Scientist: How does an antibody grip a small helical surface where lysines and glutamates sit among greasy side chains? It has to cover the hydrophobic patches without stranding the charges. Our target is an acyl carrier protein from Bacillaceae.

Target sequence: MDKVFIKIINTYLQEELCFDTKDTDLKELGLDSLASIELLLELEEMYDITFPDELLTEDTFSSGSNLWGVLNNLKENSEAS

Starting Fv, with each chain numbered sequentially: VH: QVQLLQSGAELVRPGSSVKISCKASGYTPSIHFNHWVKQRPGQGLEWIGQIVIRFGKAHYNGNFRDKATLTADKSSSTAYMHLSSLTSEDSAVYFCARDDREEFNMAYWGQGTLVTVSA VL: DIQMTQSPASLSVSVGETVTITCRASENIENDLIWYQQKQGKSPQLLVYAASNLEDGVPSRFSGSGSGTQYSLKINSLQSEDFGSYYCQHDYWYNQTFGAGTKLEIK

Predicted structure:
Amino acid sequence: MDKVFIKIINTYLQEELCFDTKDTDLKELGLDSLASIELLLELEEMYDITFPDELLTEDTFSSGSNLWGVLNNLKENSEAS
Amino acid sequence: QVQLLQSGAELVRPGSSVKISCKASGYTPSIHFNHWVKQRPGQGLEWIGQIVIRFGKAHYNGNFRDKATLTADKSSSTAYMHLSSLTSEDSAVYFCARDDREEFNMAYWGQGTLVTVSA
Amino acid sequence: DIQMTQSPASLSVSVGETVTITCRASENIENDLIWYQQKQGKSPQLLVYAASNLEDGVPSRFSGSGSGTQYSLKINSLQSEDFGSYYCQHDYWYNQTFGAGTKLEIK
């Protein structure tokens, strides 16, 4: 999980995303609906990616690890071509 | 060019408190992490904590949770550290540092603020 | 918390020698390791980030290496301006710890 991702996501959370909370539901860490939209826009800009609507599920936001997994797959697919 | 300017040296008595400021100039990034670092004379660096300027949210080294309180003023790009219940062990130079925008490394450092706790 | 063990604590060397400073993390930090130089009476300066990337303006005689839990800073052909203290640091998982430092002195 990239340091840049961890730094960005923590600006949108009320409780810290750290090693102990990497699998905690992001809503439990204080990510609300508006913050989640702003977070996605920040990540799309920073990583030069686009989140397809079908990947923006409740499971995607169920943890920092899950969101990172989705982002990293998008990043690697765009770099591999 | 980013520059961090810290408040001046403090000479204080045991049991008192002090508030140190760190003002950034040169740009206003959307996301700022301001760090505070302690260095006792002849000793190494200790990370005290960081504050997210945008939200005023602080994260502390556990050793400093009861000693330091971090706050920020987003409009002036100024970070503050309040040190309480001062003892001689708090006598040190205190640095502020700020992450760069791209890699979030502590690339920008203030000049340091000397705090001397003396009876 | 992740502990950082830095060695040696001090080193006395001559100009022109090659120096290696090591830093060991108690856990895998996935190359999230930073090196700083601090000259006497000055603020620290960033040298290396992400284990091996030199900060702009840092001389090429400095190099960082390592992975996992083991990291090194190497200084080839020491110059008189290189004496001072060196610190490693991790910024892994929203947590930060400095190593105890290495004081590099003139022999």

Colleague: Every structure and binding change here is a computer prediction, not a lab measurement.

Scientist: Round one is heavy-chain I31E, in CDR-H1, where Ile31 has no steady target contact. What happens?

Colleague: A large predicted loss, with no reliable pose. Target Glu42 is nearby, so charge repulsion is a possible cause.

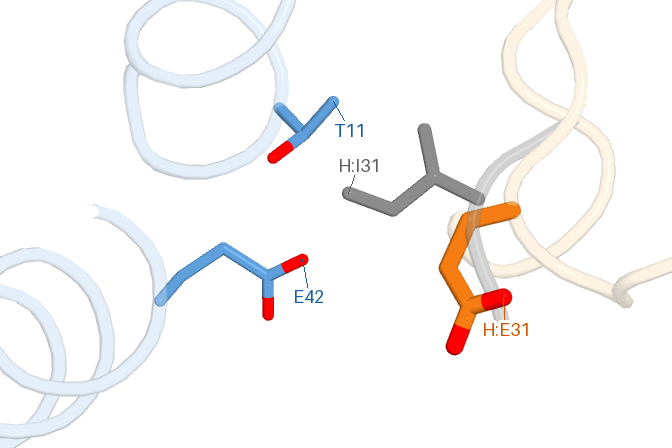
Heavy-chain I31E overlaid on the earlier pose near target Thr11 and Glu42, with the old side chain gray, the new one orange and target residues blue. The close-ups each come from a single predicted structure, whose polar contacts are dashed; the description keeps to bonds found in a majority of the models.

Scientist: What about heavy-chain I31L/F33L? Phe33 rests against target Lys7 and Thr11.

Colleague: Predicted binding is essentially unchanged, so the start remains our template. Leu33 touches target Lys7 and Ile8, while Leu31 finds no steady partner. Heavy-chain Gln50 gains hydrogen bonds and heavy-chain Phe104 loses one, so the shifts may cancel.

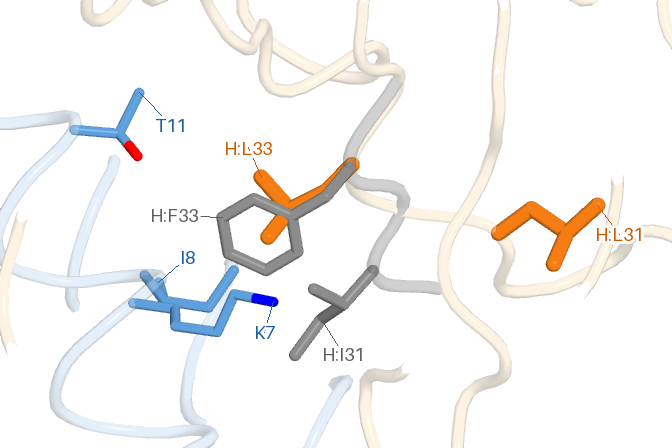
Heavy-chain I31L/F33L with target Lys7, Ile8 and Thr11, the old binder overlaid on the new pose.

Scientist: Next is heavy-chain F104L/light-chain D91P. Phe104, in CDR-H3, covers target Val4, Lys7 and Ile8, and its backbone hydrogen-bonds to Lys3. Asp91, in CDR-L3, touches target Lys3 and forms a salt bridge with Lys7.

Colleague: The pair brings a predicted loss and an uncertain pose. Proline removes a countercharge and constrains the loop, while leucine offers less surface. Either could matter.

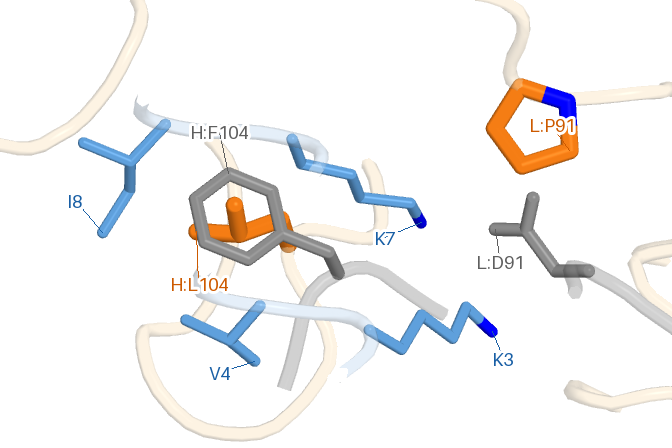
Heavy-chain F104L/light-chain D91P with target Lys3, Val4, Lys7 and Ile8.

Scientist: And heavy-chain K57Q/light-chain D91T? Lys57, in CDR-H2, only grazes target Gln14, Glu15 and Glu16, while Asp91 has that salt bridge.

Colleague: The predicted loss is large, and no convincing pose emerges. Both mutations remove a charge near opposite charges on the target, so I can't separate their effects.

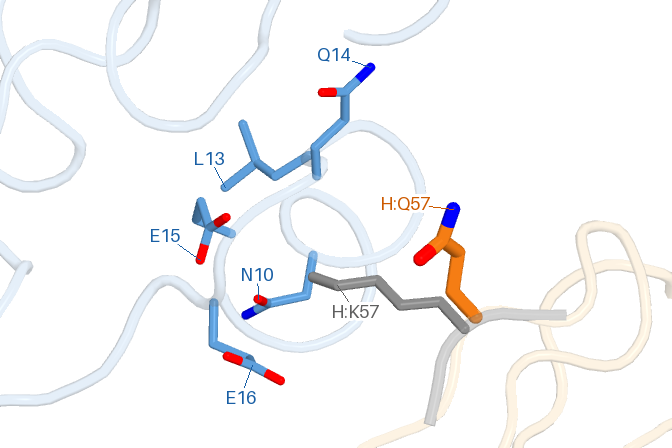
Heavy-chain K57Q overlaid on the earlier pose beside target Asn10 and Leu13 through Glu16.

Scientist: Heavy-chain R54L changes a CDR-H2 arginine that just brushes target Tyr12 and Glu38. How does it fare?

Colleague: It gives a predicted loss, with the pose unresolved. Arginine may help attract this acidic patch even without close contact, which leucine cannot do.

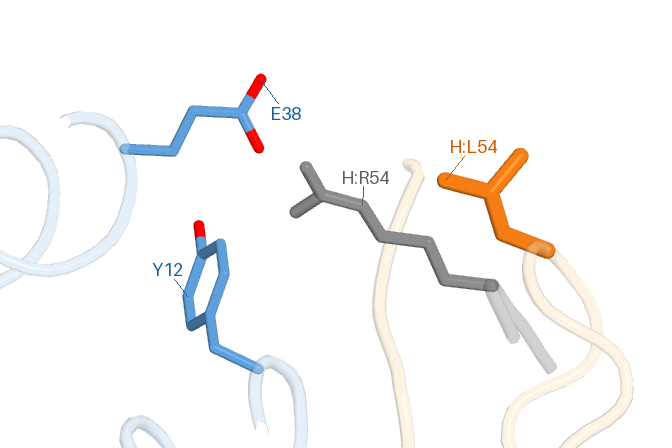
Heavy-chain R54L overlaid on the earlier pose near target Tyr12 and Glu38.

Scientist: Suppose we take heavy-chain F104L/light-chain D91S, again changing both residues that meet target Lys3 and Lys7?

Colleague: That comes out as a large predicted loss, without a dependable pose. Proline, threonine and serine all lack Asp91's charge, which suggests it matters, though each comes with a second mutation.

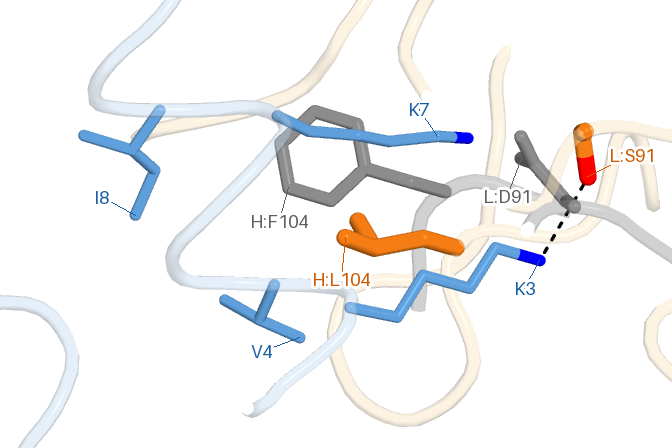
Heavy-chain F104L/light-chain D91S with target Lys3, Val4, Lys7 and Ile8.

Scientist: What does heavy-chain I53P do? Ile53, in CDR-H2, has no lasting contact with the target.

Colleague: It earns a predicted gain and becomes the template. Pro53 makes no steady contact either, but heavy-chain Lys57 now hydrogen-bonds to target Asn10's backbone, and heavy-chain Phe104 reaches target Met46. Light-chain Tyr94 leaves target Ile6. Proline restricts the backbone, so it may hold the loop in a useful shape.

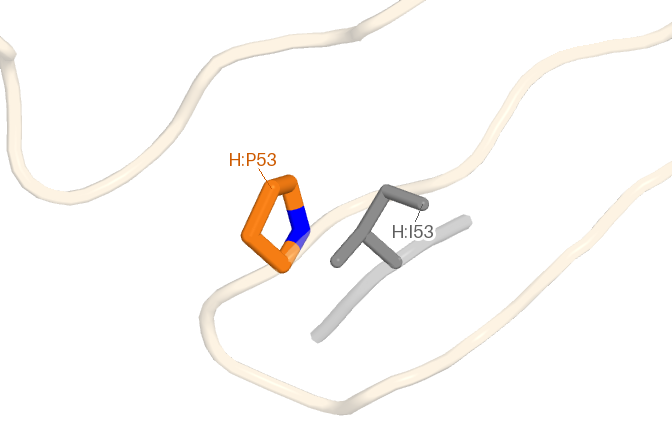
Heavy-chain I53P, with no target residue close enough to draw.

Scientist: Then heavy-chain E102D shortens a CDR-H3 glutamate that only skims target Val4.

Colleague: A large loss is predicted, and the pose becomes unreliable. The charge is the same and the old contact marginal, so the contacts don't explain it.

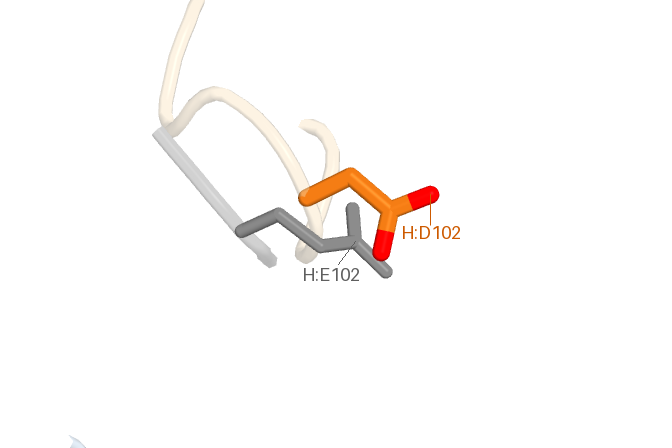
Heavy-chain E102D, with no target residue within drawing range.

Scientist: How about heavy-chain F55Y/F104L? Phe55, in CDR-H2, lies against target Thr11 and Tyr12. Phe104 now covers target Val4, Lys7, Ile8 and Met46, with a backbone hydrogen bond to Lys7.

Colleague: Together they give a large predicted loss and no trustworthy pose. Adding a hydroxyl and removing a ring alters two packing sites at once, and I can't assign the loss to either.

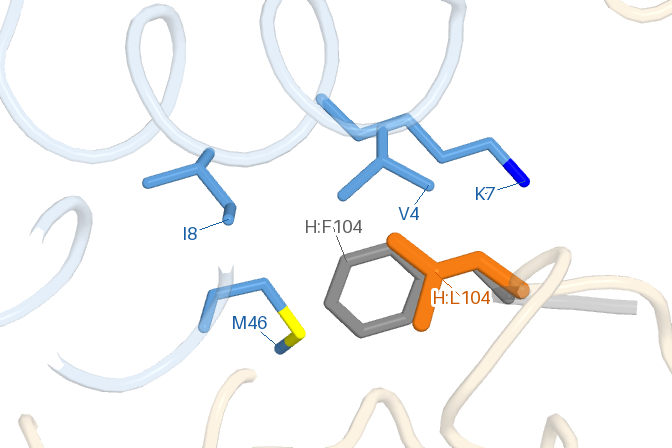
Heavy-chain F104L with target Val4, Lys7, Ile8 and Met46.

Scientist: In this template, heavy-chain Ile31 leans on target Glu42. What follows from I31N?

Colleague: The result is a large predicted loss. Asn31 touches target Met46 instead, and heavy-chain Lys57 loses its hydrogen bonds to the backbone of target Asn10 and Leu13. Considering the glutamate variant too, I infer that position 31 prefers a nonpolar side chain.

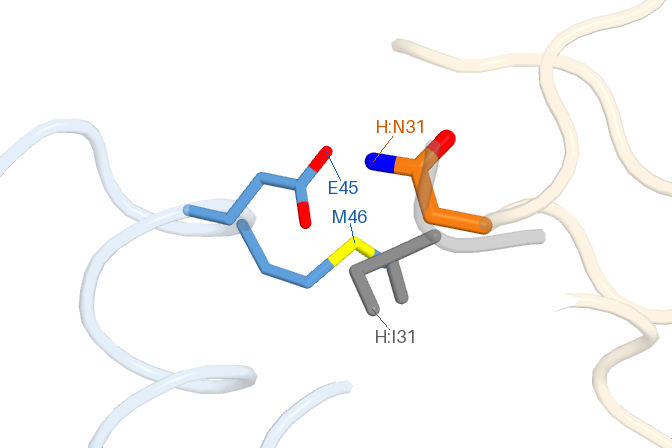
Heavy-chain I31N near target Glu45 and Met46, the old binder overlaid on the new pose.

Scientist: And heavy-chain I31W/light-chain D32F? Ile31 contacts target Glu42, and Asp32, in CDR-L1, contacts target Lys3.

Colleague: This pair shows a large predicted loss. Trp31 spreads over target Ile8, Thr11 and Glu42, Phe32 touches target Asp2 and Lys3, and heavy-chain Arg54 pairs with Glu42. But heavy-chain Asp99 loses its salt bridge to target Lys7. The added bulk may disturb the fit, and target Lys3 also loses an acidic neighbor.

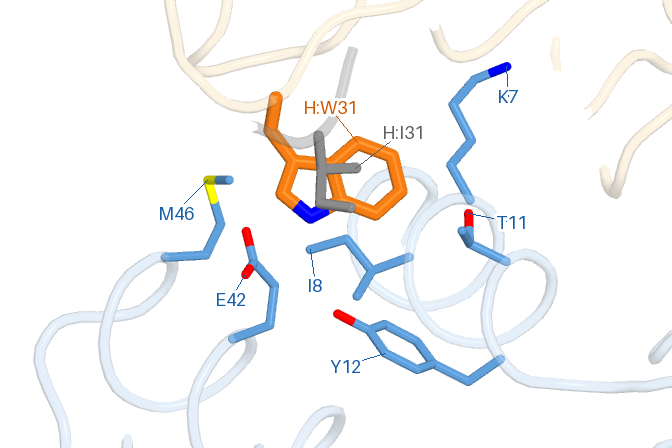
Heavy-chain I31W with target Lys7, Ile8, Thr11, Tyr12, Glu42 and Met46.

Scientist: Consider heavy-chain A58T/F104L. Ala58, in CDR-H2, has no steady target contact, and Phe104 sits on the patch around target Val4 and Met46.

Colleague: Here we get a predicted gain, and both mutations enter the template. Leu104 keeps all four packing partners, and its backbone hydrogen-bonds to both target Lys3 and Lys7. Thr58 has no steady partner. Leucine apparently fits in this context, despite its earlier pairings, but neither mutation can take sole credit.

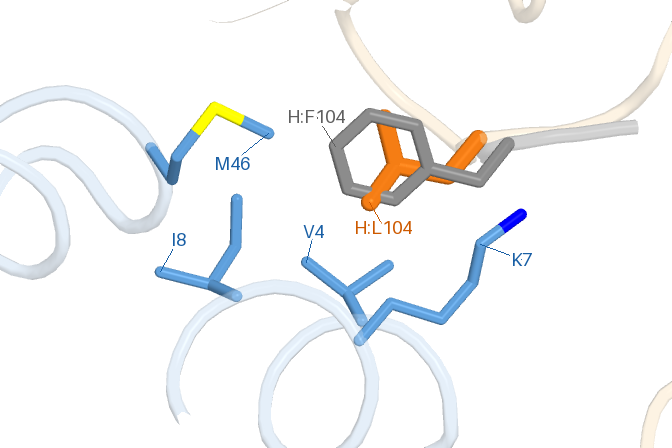
Heavy-chain F104L beside target Val4, Lys7, Ile8 and Met46.

Scientist: What of heavy-chain S30R/light-chain D91N? Ser30, in CDR-H1, has no regular target partner, while Asp91 now forms a salt bridge with target Lys3.

Colleague: They produce a large predicted loss. Arg30 forms salt bridges with target Glu42 and Glu45, but Asn91 hardly reaches target Lys3 or Lys7. Heavy-chain Leu104 also loses its Lys3 hydrogen bond and Met46 contact. Asparagine has aspartate's shape without its charge, which again points to that charge, although Arg30 could share the blame.

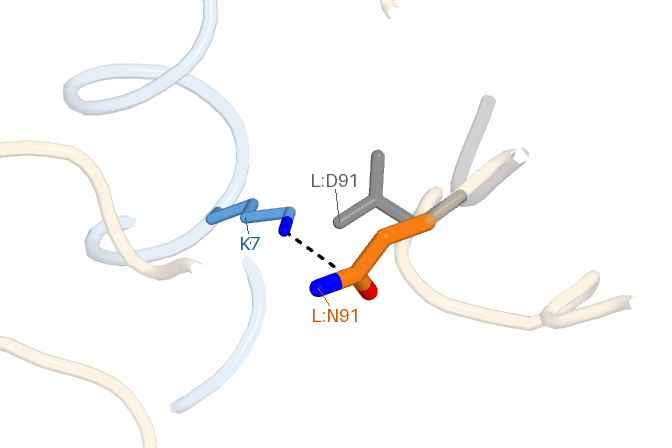
Light-chain D91N near target Lys7, the old binder overlaid on the new pose.

Scientist: Take heavy-chain I31L/F55Y. Ile31 touches target Glu42, and Phe55 touches target Tyr12.

Colleague: A gain is predicted, making this the template. Leu31 stays on Glu42. Tyr55 nestles against target Thr11, Tyr12 and Glu38, hydrogen-bonding to the latter two. Light-chain Tyr92 picks up target Met1 and Lys3, though heavy-chain Arg54 loses a salt bridge to Glu38. The hydroxyl plausibly suits this partly polar patch, but tyrosine's earlier pairing gave a predicted loss, so any benefit seems to depend on its companions.

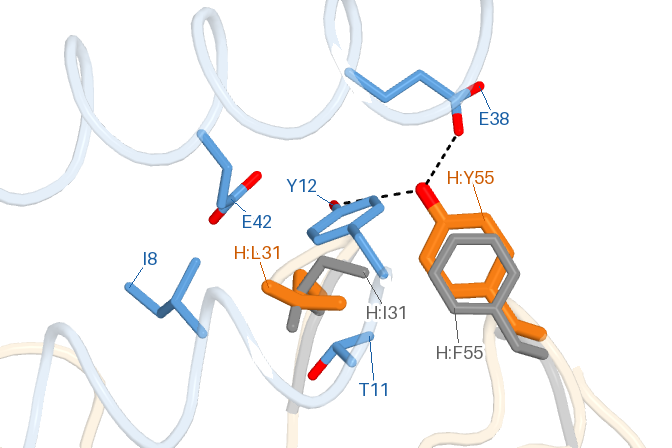
Heavy-chain I31L/F55Y with target Ile8, Thr11, Tyr12, Glu38 and Glu42.

Scientist: And heavy-chain H32E/light-chain E30D, in CDR-H1 and CDR-L1? Neither original residue contacts the target steadily.

Colleague: The prediction is about even, so the template stays. Neither replacement finds a steady partner, which probably explains the tolerance.

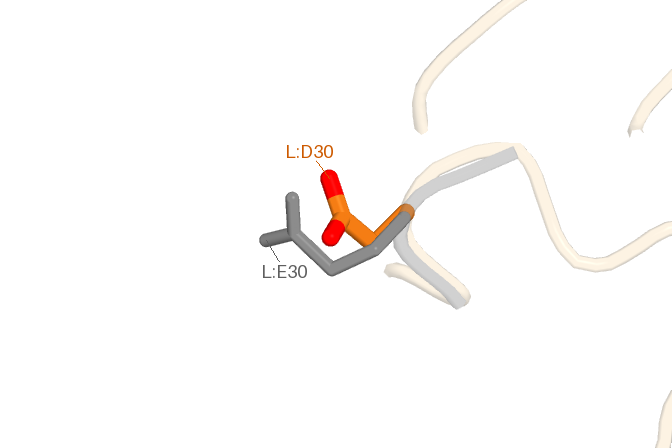
Light-chain E30D, with no target residue near enough to show.

Scientist: Which design is best overall?

Colleague: The one carrying heavy-chain I31L/I53P/F55Y/A58T/F104L and the original light chain. It shows a large predicted gain over the start, with a confidently modelled interface.

Its sequence is: VH: QVQLLQSGAELVRPGSSVKISCKASGYTPSLHFNHWVKQRPGQGLEWIGQIVPRYGKTHYNGNFRDKATLTADKSSSTAYMHLSSLTSEDSAVYFCARDDREELNMAYWGQGTLVTVSA VL: DIQMTQSPASLSVSVGETVTITCRASENIENDLIWYQQKQGKSPQLLVYAASNLEDGVPSRFSGSGSGTQYSLKINSLQSEDFGSYYCQHDYWYNQTFGAGTKLEIK

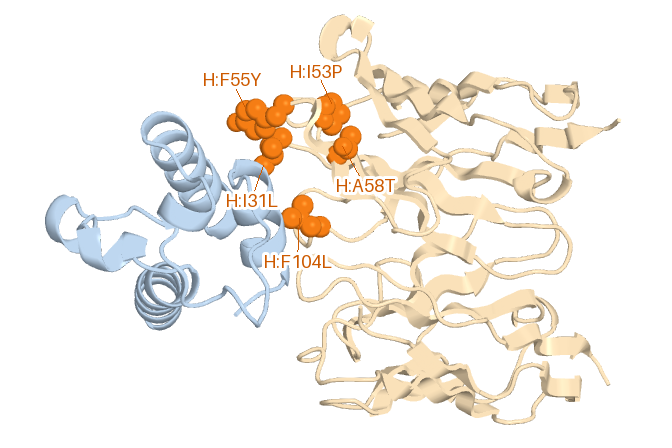
The whole final complex, with the target pale blue, the binder pale orange and the changed side chains as orange spheres.

Scientist: So what does this target want from a binder?

Colleague: The predictions favor acids around target Lys3 and Lys7, supplied by light-chain Asp32 and Asp91 and heavy-chain Asp99. On the acidic side, heavy-chain Arg101 pairs with target Glu42 and Glu45. Between them, hydrophobic heavy-chain Leu104 covers target Val4, Lys7 and Met46, while light-chain Tyr92, Trp93 and Tyr94 spread aromatic surface over target Met1, Ile6, Asn10 and Phe19.

In the heavy chain, they favor a medium-sized nonpolar residue at 31, proline at 53, lysine at 57 to reach the target backbone and, in this combination, tyrosine at 55 and threonine at 58. They argue against polar residues at heavy-chain 31, replacing heavy-chain Arg54 with leucine, or shortening heavy-chain Glu102. Avoid neutralizing light-chain Asp91 too, since every variant that does so shows a predicted loss, even one that adds salt bridges elsewhere.